The target was a DUF1871 domain-containing protein from Bacilli.

Target sequence: MNQMDNIEMNQKCVHLLEQWDPFSYGTDSYSTETADVVAALQNIDDPTTLAKVIQRVYEYSFEQWIPFEQCVAIAYKLIAVKFEAKCII

Starting antibody Fv, numbered sequentially along each chain: VH: EVQLVESGGGLVQPKGSLKLSCAASGFTSDDSIENWVRQAPGKGLEWVARIRHKSKSYATYYADSVKDRFTISRDDSQSMLYLQMNNLKTEDTAMYYCVRHPSGVYFWFSGGGVVYWGQGTLVTVSA VL: DIQMTQSTSSLSASLGDRVTISCRASQDVNDYFNWYQQKPDGTVKVLIYYADYLQSGVPSRFSGSGSGTDYSLTISNLEQEDIATYFCQQPRISATTFGGGTKLEIK

A model of the two together, with the target as the first chain:
């Protein structure tokens, strides 16, 4: 994967996570969590594994529970972006 | 190279005050969670205080043993972390470390960020 | 707060040994659990985070295991540089706590 593909992938994923806003705190309230999830995405291809990471990142940071199903939904969107970048070979 | 350097330790009498400083250099970002951790001579590690990143409104947390006596603060424009220690007690005698975590949980889980420790500054509270 | 107990304060082993250090939390920490190494000169580094993830740059002879309240650090094929004190930590954002430490010595 070349550097340009990674930059575009990361920007799309940051946007998806900013819009997700699982606690309704506003889209600019999650900059550190968004960065954490995008970093995890680099090495995770399985949506269920990524969903567990997402849940733990947000729960740790806010000490507030998120339903796993919401984490699965956003994880599939992020993995789809990652596989689109790979499929442009 | 990244560095954390503590200063401001010394000898102080009980009920006195000290302000510790930690200077950070070589880091590319200020999106960190900052901590003070102490170690009394011959004892284990004890967490003292934490201050979160600006995106969490610099929220602060304290160990029960120091609550209402110590105040953690940070100045991101100068890459400084501080610990104001008031009403000092002999049991506060310890090496004080500043400890920098990446913001967020993932850097701890995936190794995307590194936890950095300073070399420490010694505080001795003696009558 | 969550208390972290390392029941063994000192441990002696020979070079090449497999060593296991244990830590118990007073309540379930849901794998939010780290291991730290403090060298004799006082320098500290993280070895294991989130129960069993190895920090980058740490030799693969270190591993973490456990869940719930019971966690372990294992050092396989002990080397001279592994002489240190090892601390467990539960790293929750609002209040973090360390275990009392286990000093590892070569006999």

All structures and changes in binding were computed, not measured.

## Variant 1: VL Arg92Gly

With VL Arg92Gly applied, predicted binding weakened greatly against the reference, the best design so far and here the starting Fv. Arg92, in CDR-L3, had only grazed target Tyr60 and Glu63, yet glycine left no reliable pose. Those slight contacts did not explain the loss.

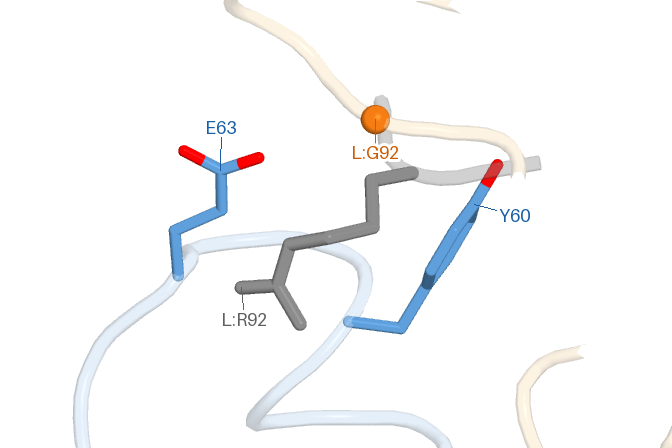
VL Arg92Gly overlaid on the reference pose near Tyr60 and Glu63, with the old side chain gray, the new orange and target residues blue. Dashes in these pictures mark polar contacts in a single prediction; some don't hold up in repeat predictions, and the text doesn't count them.

## Variant 2: VH Ser103Pro

The expected effect of VH Ser103Pro on affinity was negligible. Proline, like serine, rested against target Thr32 from CDR-H3. The pose shifted: VH Phe107 gained packing on target Ala40 and Val53 while VH Tyr106 lost it on Asp36 and Ala39, perhaps an even trade.

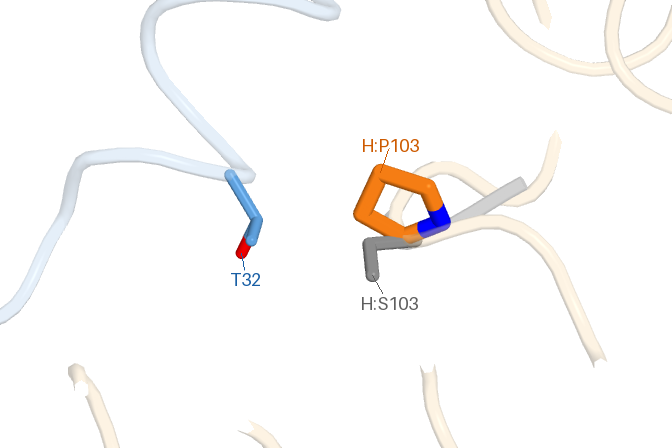
VH Ser103Pro beside target Thr32.

## Variant 3: VH Arg52Gln, VL Arg92Asn

VH Arg52Gln with VL Arg92Asn made modelled binding far weaker. No dependable pose remained. Arg52, in CDR-H2, had hydrogen-bonded to the backbone of target Ser61, but its importance stayed uncertain because Arg92 was replaced too.

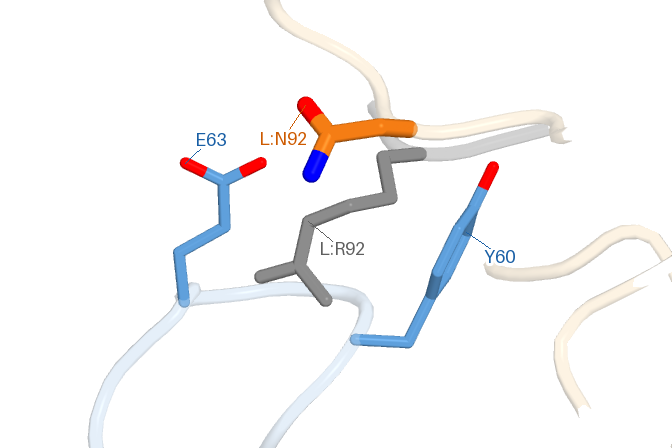
VL Arg92Asn overlaid on the reference pose near target Tyr60 and Glu63.

## Variant 4: VL Tyr32Leu

When VL Tyr32Leu was applied, predicted binding strengthened, and this variant became the reference. The CDR-L1 tyrosine had packed on target Arg56 and Tyr60 and hydrogen-bonded to the Arg56 backbone; leucine kept only the Tyr60 packing.

The smaller side chain may have let its neighbours settle closer. VL Asp31 gained a salt bridge to target Arg56, VL Asn30 packed on Trp65, and the VL Ile93 backbone hydrogen-bonded to Glu63.

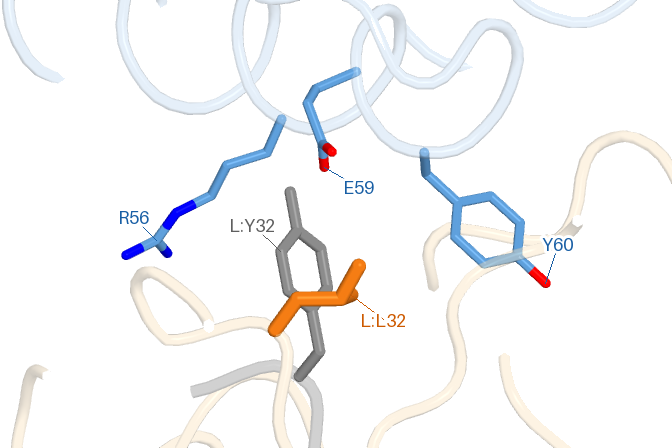
VL Tyr32Leu with target Arg56, Glu59 and Tyr60.

## Variant 5: VH Tyr106Trp, VL Asp31Trp

The computed effect of VH Tyr106Trp with VL Asp31Trp on affinity was detrimental. In CDR-H3, Trp106 packed on target Ala39, where tyrosine had skimmed Asp36 and Val57. Trp31 replaced the salt bridge to target Arg56 with packing. Losing that charge pair plausibly hurt, despite a new one between VL Arg92 and target Glu63, but neither mutation was tested alone.

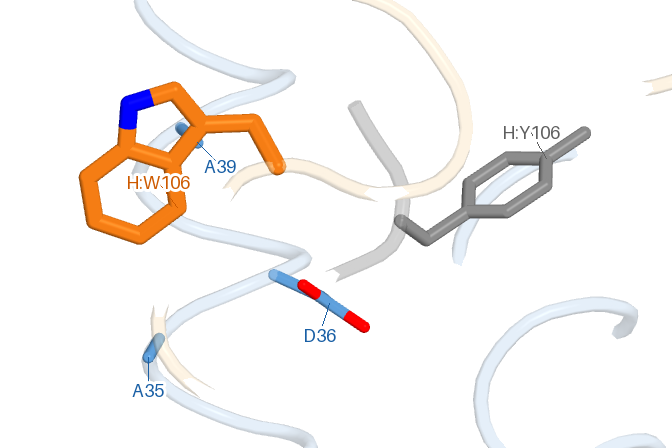
VH Tyr106Trp near target Ala35, Asp36 and Ala39, with the reference overlaid on the new pose.

## Variant 6: VL Arg92Asp

VL Arg92Asp made predicted binding much weaker. Light contact with target Glu63 gave way to an unresolved pose. A carboxylate could have repelled that glutamate, but uncharged glycine had fared badly too, suggesting that arginine itself contributed something.

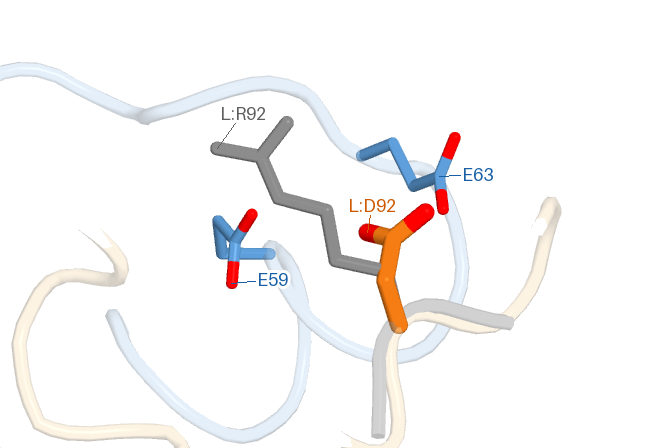
VL Arg92Asp overlaid on the reference pose near target Glu59 and Glu63.

## Variant 7: VL Tyr53Glu, Arg92Leu

With VL Tyr53Glu and Arg92Leu applied, modelled binding fell sharply. Tyr53, in CDR-L2, had brushed target Arg56, which glutamate might in principle have paired with, but no credible pose emerged. The loss of Arg92 could have sufficed to explain this.

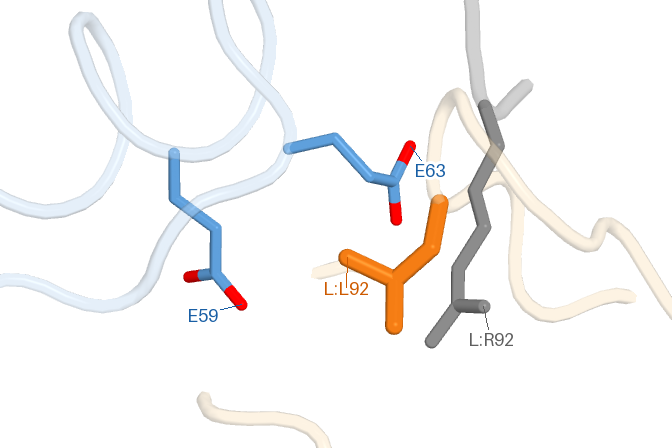
VL Arg92Leu near target Glu59 and Glu63.

## Variant 8: VH Ser103Thr, VL Asn30Gln

Essentially no effect on affinity was expected from VH Ser103Thr with VL Asn30Gln. Threonine packed on target Thr32, which serine had hardly reached in this reference. The longer Gln30 kept the packing on target Trp65 and added a hydrogen bond to it. These extra contacts earned no clear advantage.

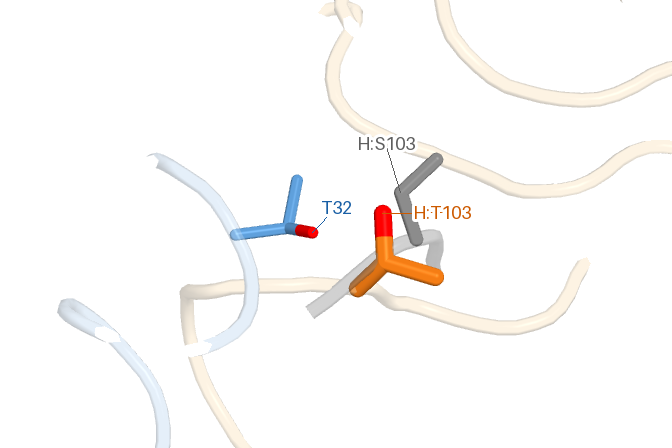
VH Ser103Thr beside target Thr32.

## Variant 9: VH Gly104Leu, VL Ser94Asn

VH Gly104Leu with VL Ser94Asn made computed binding far weaker. Gly104 had lain at the margin of target Thr32 and Asp36, while Ser94, in CDR-L3, had held Glu63 through backbone and side-chain hydrogen bonds. The variant could not be placed reliably. Leucine may have crowded CDR-H3, or asparagine disturbed those bonds.

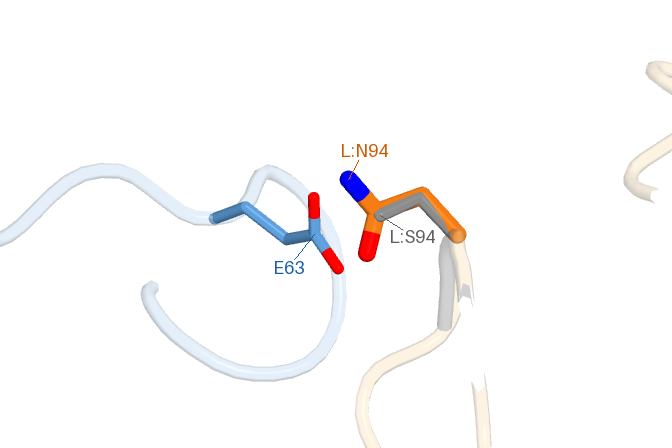
VL Ser94Asn overlaid on the reference pose beside target Glu63.

## Variant 10: VH Val105Leu, VL Asn30Arg

When VH Val105Leu and VL Asn30Arg were applied, predicted binding strengthened, and both were carried forward. In the reference, valine had scarcely met target Asp36; leucine hydrogen-bonded to it through the backbone and packed on Arg56 and Tyr60. Arg30 kept the contact with target Trp65 and added packing and a salt bridge with Glu59. Longer nonpolar reach and complementary charge could each have helped.

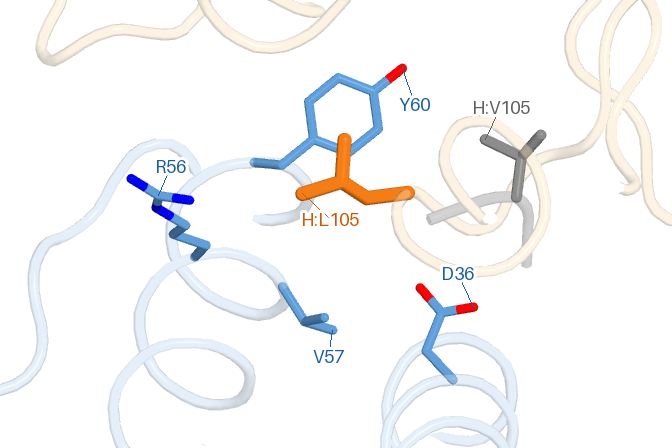
VH Val105Leu with target Asp36, Arg56, Val57 and Tyr60.

## Variant 11: VL Leu32Phe, Ser94Thr

The predicted effect of VL Leu32Phe with Ser94Thr on affinity was unfavourable. Phenylalanine packed on target Glu59 as well as Tyr60, and threonine retained the hydrogen bonds to Glu63 while adding packing. Other contacts formed too, but VL Arg30 now lay close to target Arg56. Repulsion between them may have outweighed the gains.

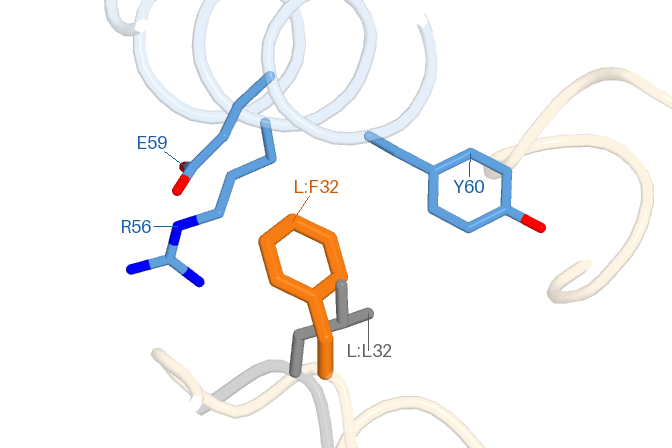
VL Leu32Phe with target Arg56, Glu59 and Tyr60.

## Variant 12: VL Tyr53Val, Arg92Phe

VL Tyr53Val with Arg92Phe made modelled binding much weaker. The original residues had made only glancing contact with target Arg56 and Glu63, respectively, yet the pose became indeterminate. As with every earlier replacement of Arg92, a lost role in shaping the loop or balancing charge was a possible cause.

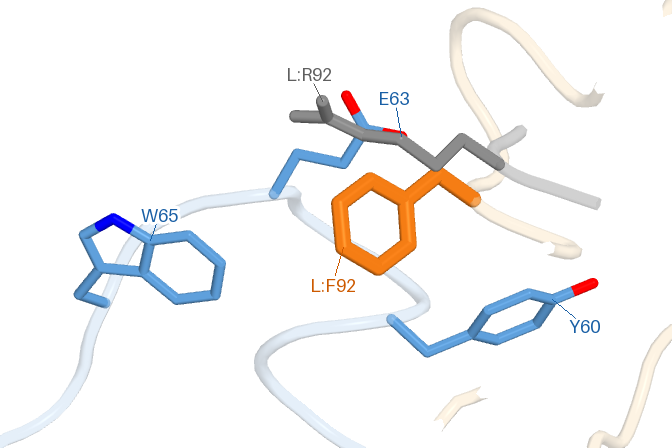
VL Arg92Phe near target Tyr60, Glu63 and Trp65.

## Variant 13: VH Ser55Gln, Tyr106Arg

With VH Ser55Gln and Tyr106Arg applied, predicted binding persisted almost unchanged. From CDR-H2, glutamine hydrogen-bonded to target Ser31, Thr32 and the Ser29 backbone, where serine had made little contact. Arg106 kept tyrosine's backbone bond and packing with target Asp36, adding a salt bridge there and packing on Ala35 and Ala39. The cost of desolvating and ordering long polar side chains may have cancelled the benefit.

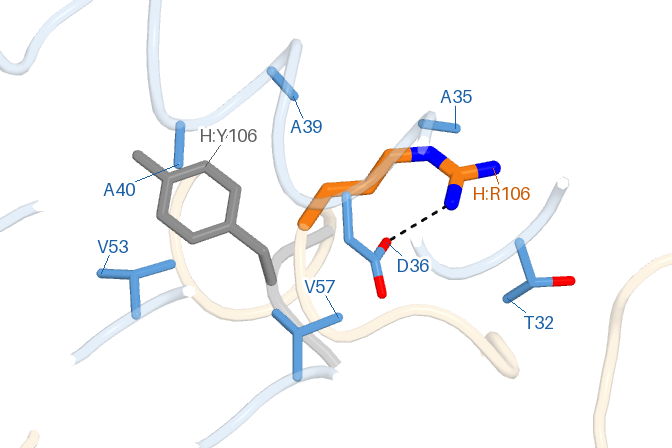
VH Tyr106Arg with target Thr32, Ala35, Asp36, Ala39, Ala40, Val53 and Val57.

## Variant 14: VH Leu105Trp, VL Pro91Phe

The expected effect of VH Leu105Trp with VL Pro91Phe on affinity was strongly detrimental. Tryptophan kept leucine's contacts and added target Val53 and Val57, while Phe91 packed on Tyr60, which proline had only brushed. However, VL Ile93 lost its packing on target Tyr60 and its backbone bond to Glu63. The added bulk, or the loss of proline's rigidity, may have displaced CDR-L3.

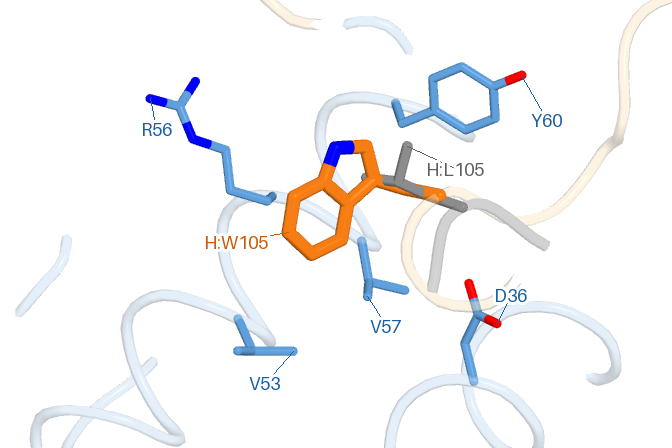
VH Leu105Trp with target Asp36, Val53, Arg56, Val57 and Tyr60.

## Variant 15: VH Ser103Lys, Phe107Glu

VH Ser103Lys with Phe107Glu made predicted binding stronger, and the pair entered the reference. Lysine, like serine, only skirted target Thr32 and Tyr60. Glu107 made a backbone hydrogen bond to target Asp36, which phenylalanine had merely grazed. VH His53 gained packing and a hydrogen bond with target Thr32, and VH Leu105 reached Val57. This suggested better seating of the loops rather than new charge pairing, though neither mutation could be credited alone.

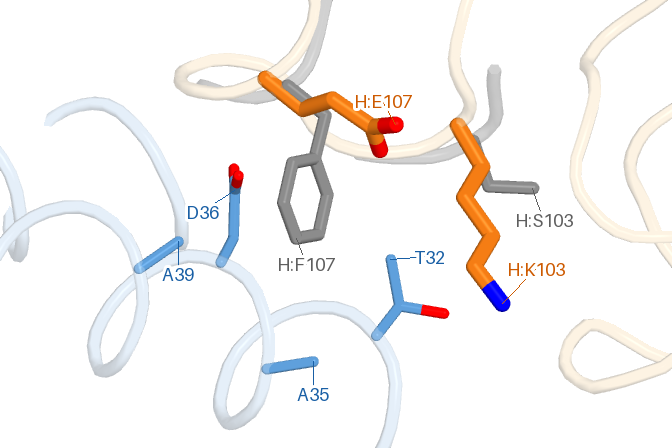
VH Phe107Glu and Ser103Lys with target Thr32, Ala35, Asp36 and Ala39.

## Variant 16: VH Ile33Tyr, VL Leu32Phe

When VH Ile33Tyr and VL Leu32Phe were applied, computed binding weakened greatly. In CDR-H1, tyrosine packed on target Tyr60, which isoleucine had hardly contacted. Phe32 extended leucine's Tyr60 contact to Arg56 and Glu59. Contacts thus increased and did not explain the decline, although two added rings may have crowded Tyr60.

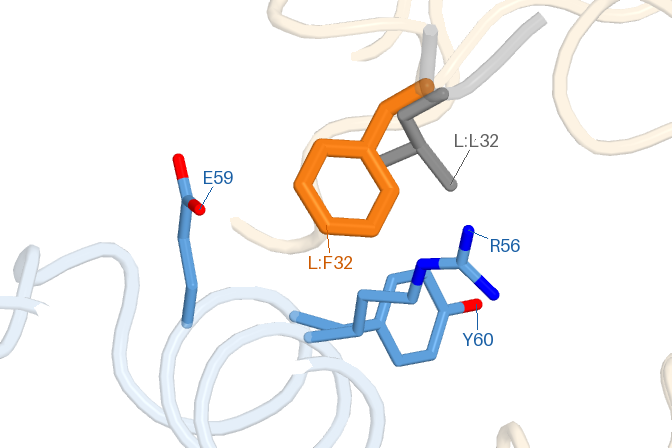
VL Leu32Phe with target Arg56, Glu59 and Tyr60.

## What the predictions favoured

The best design was variant 15, carrying VH Ser103Lys, Val105Leu and Phe107Glu with VL Asn30Arg and Tyr32Leu. Its predicted binding far exceeded that of the starting Fv, and its interface was modelled with moderate confidence.

Final sequence: VH: EVQLVESGGGLVQPKGSLKLSCAASGFTSDDSIENWVRQAPGKGLEWVARIRHKSKSYATYYADSVKDRFTISRDDSQSMLYLQMNNLKTEDTAMYYCVRHPKGLYEWFSGGGVVYWGQGTLVTVSA VL: DIQMTQSTSSLSASLGDRVTISCRASQDVRDLFNWYQQKPDGTVKVLIYYADYLQSGVPSRFSGSGSGTDYSLTISNLEQEDIATYFCQQPRISATTFGGGTKLEIK

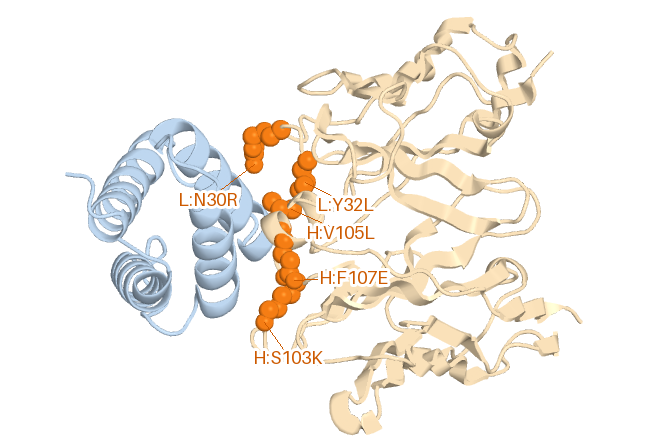
The final complex, with the target pale blue, the binder pale orange and the mutated side chains as orange spheres.

The predictions favoured moderately sized aliphatic side chains around target Tyr60: VL Leu32, VL Ile93 and VH Leu105, which also covered Arg56 and Val57. Target Asp36 took backbone hydrogen bonds from VH residues 105 to 107, while VH Tyr106 lay over Ala39, Ala40 and Val53.

Around this core, the models favoured complementary charges: VL Arg30 for target Glu59, VL Asp31 for Arg56 and VH Lys56 for Glu33. Hydrogen bonds joined VL Ile93 and the small polar Ser94 to target Glu63, VH His53 and Ser55 to Thr32, and VH Arg52 to the Ser61 backbone.

The predictions argued most firmly against replacing VL Arg92, despite its sparse contacts. They also disfavoured added aromatic bulk around target Tyr60, though most of that evidence came from paired mutations. Extra contacts alone were no assurance of stronger predicted binding.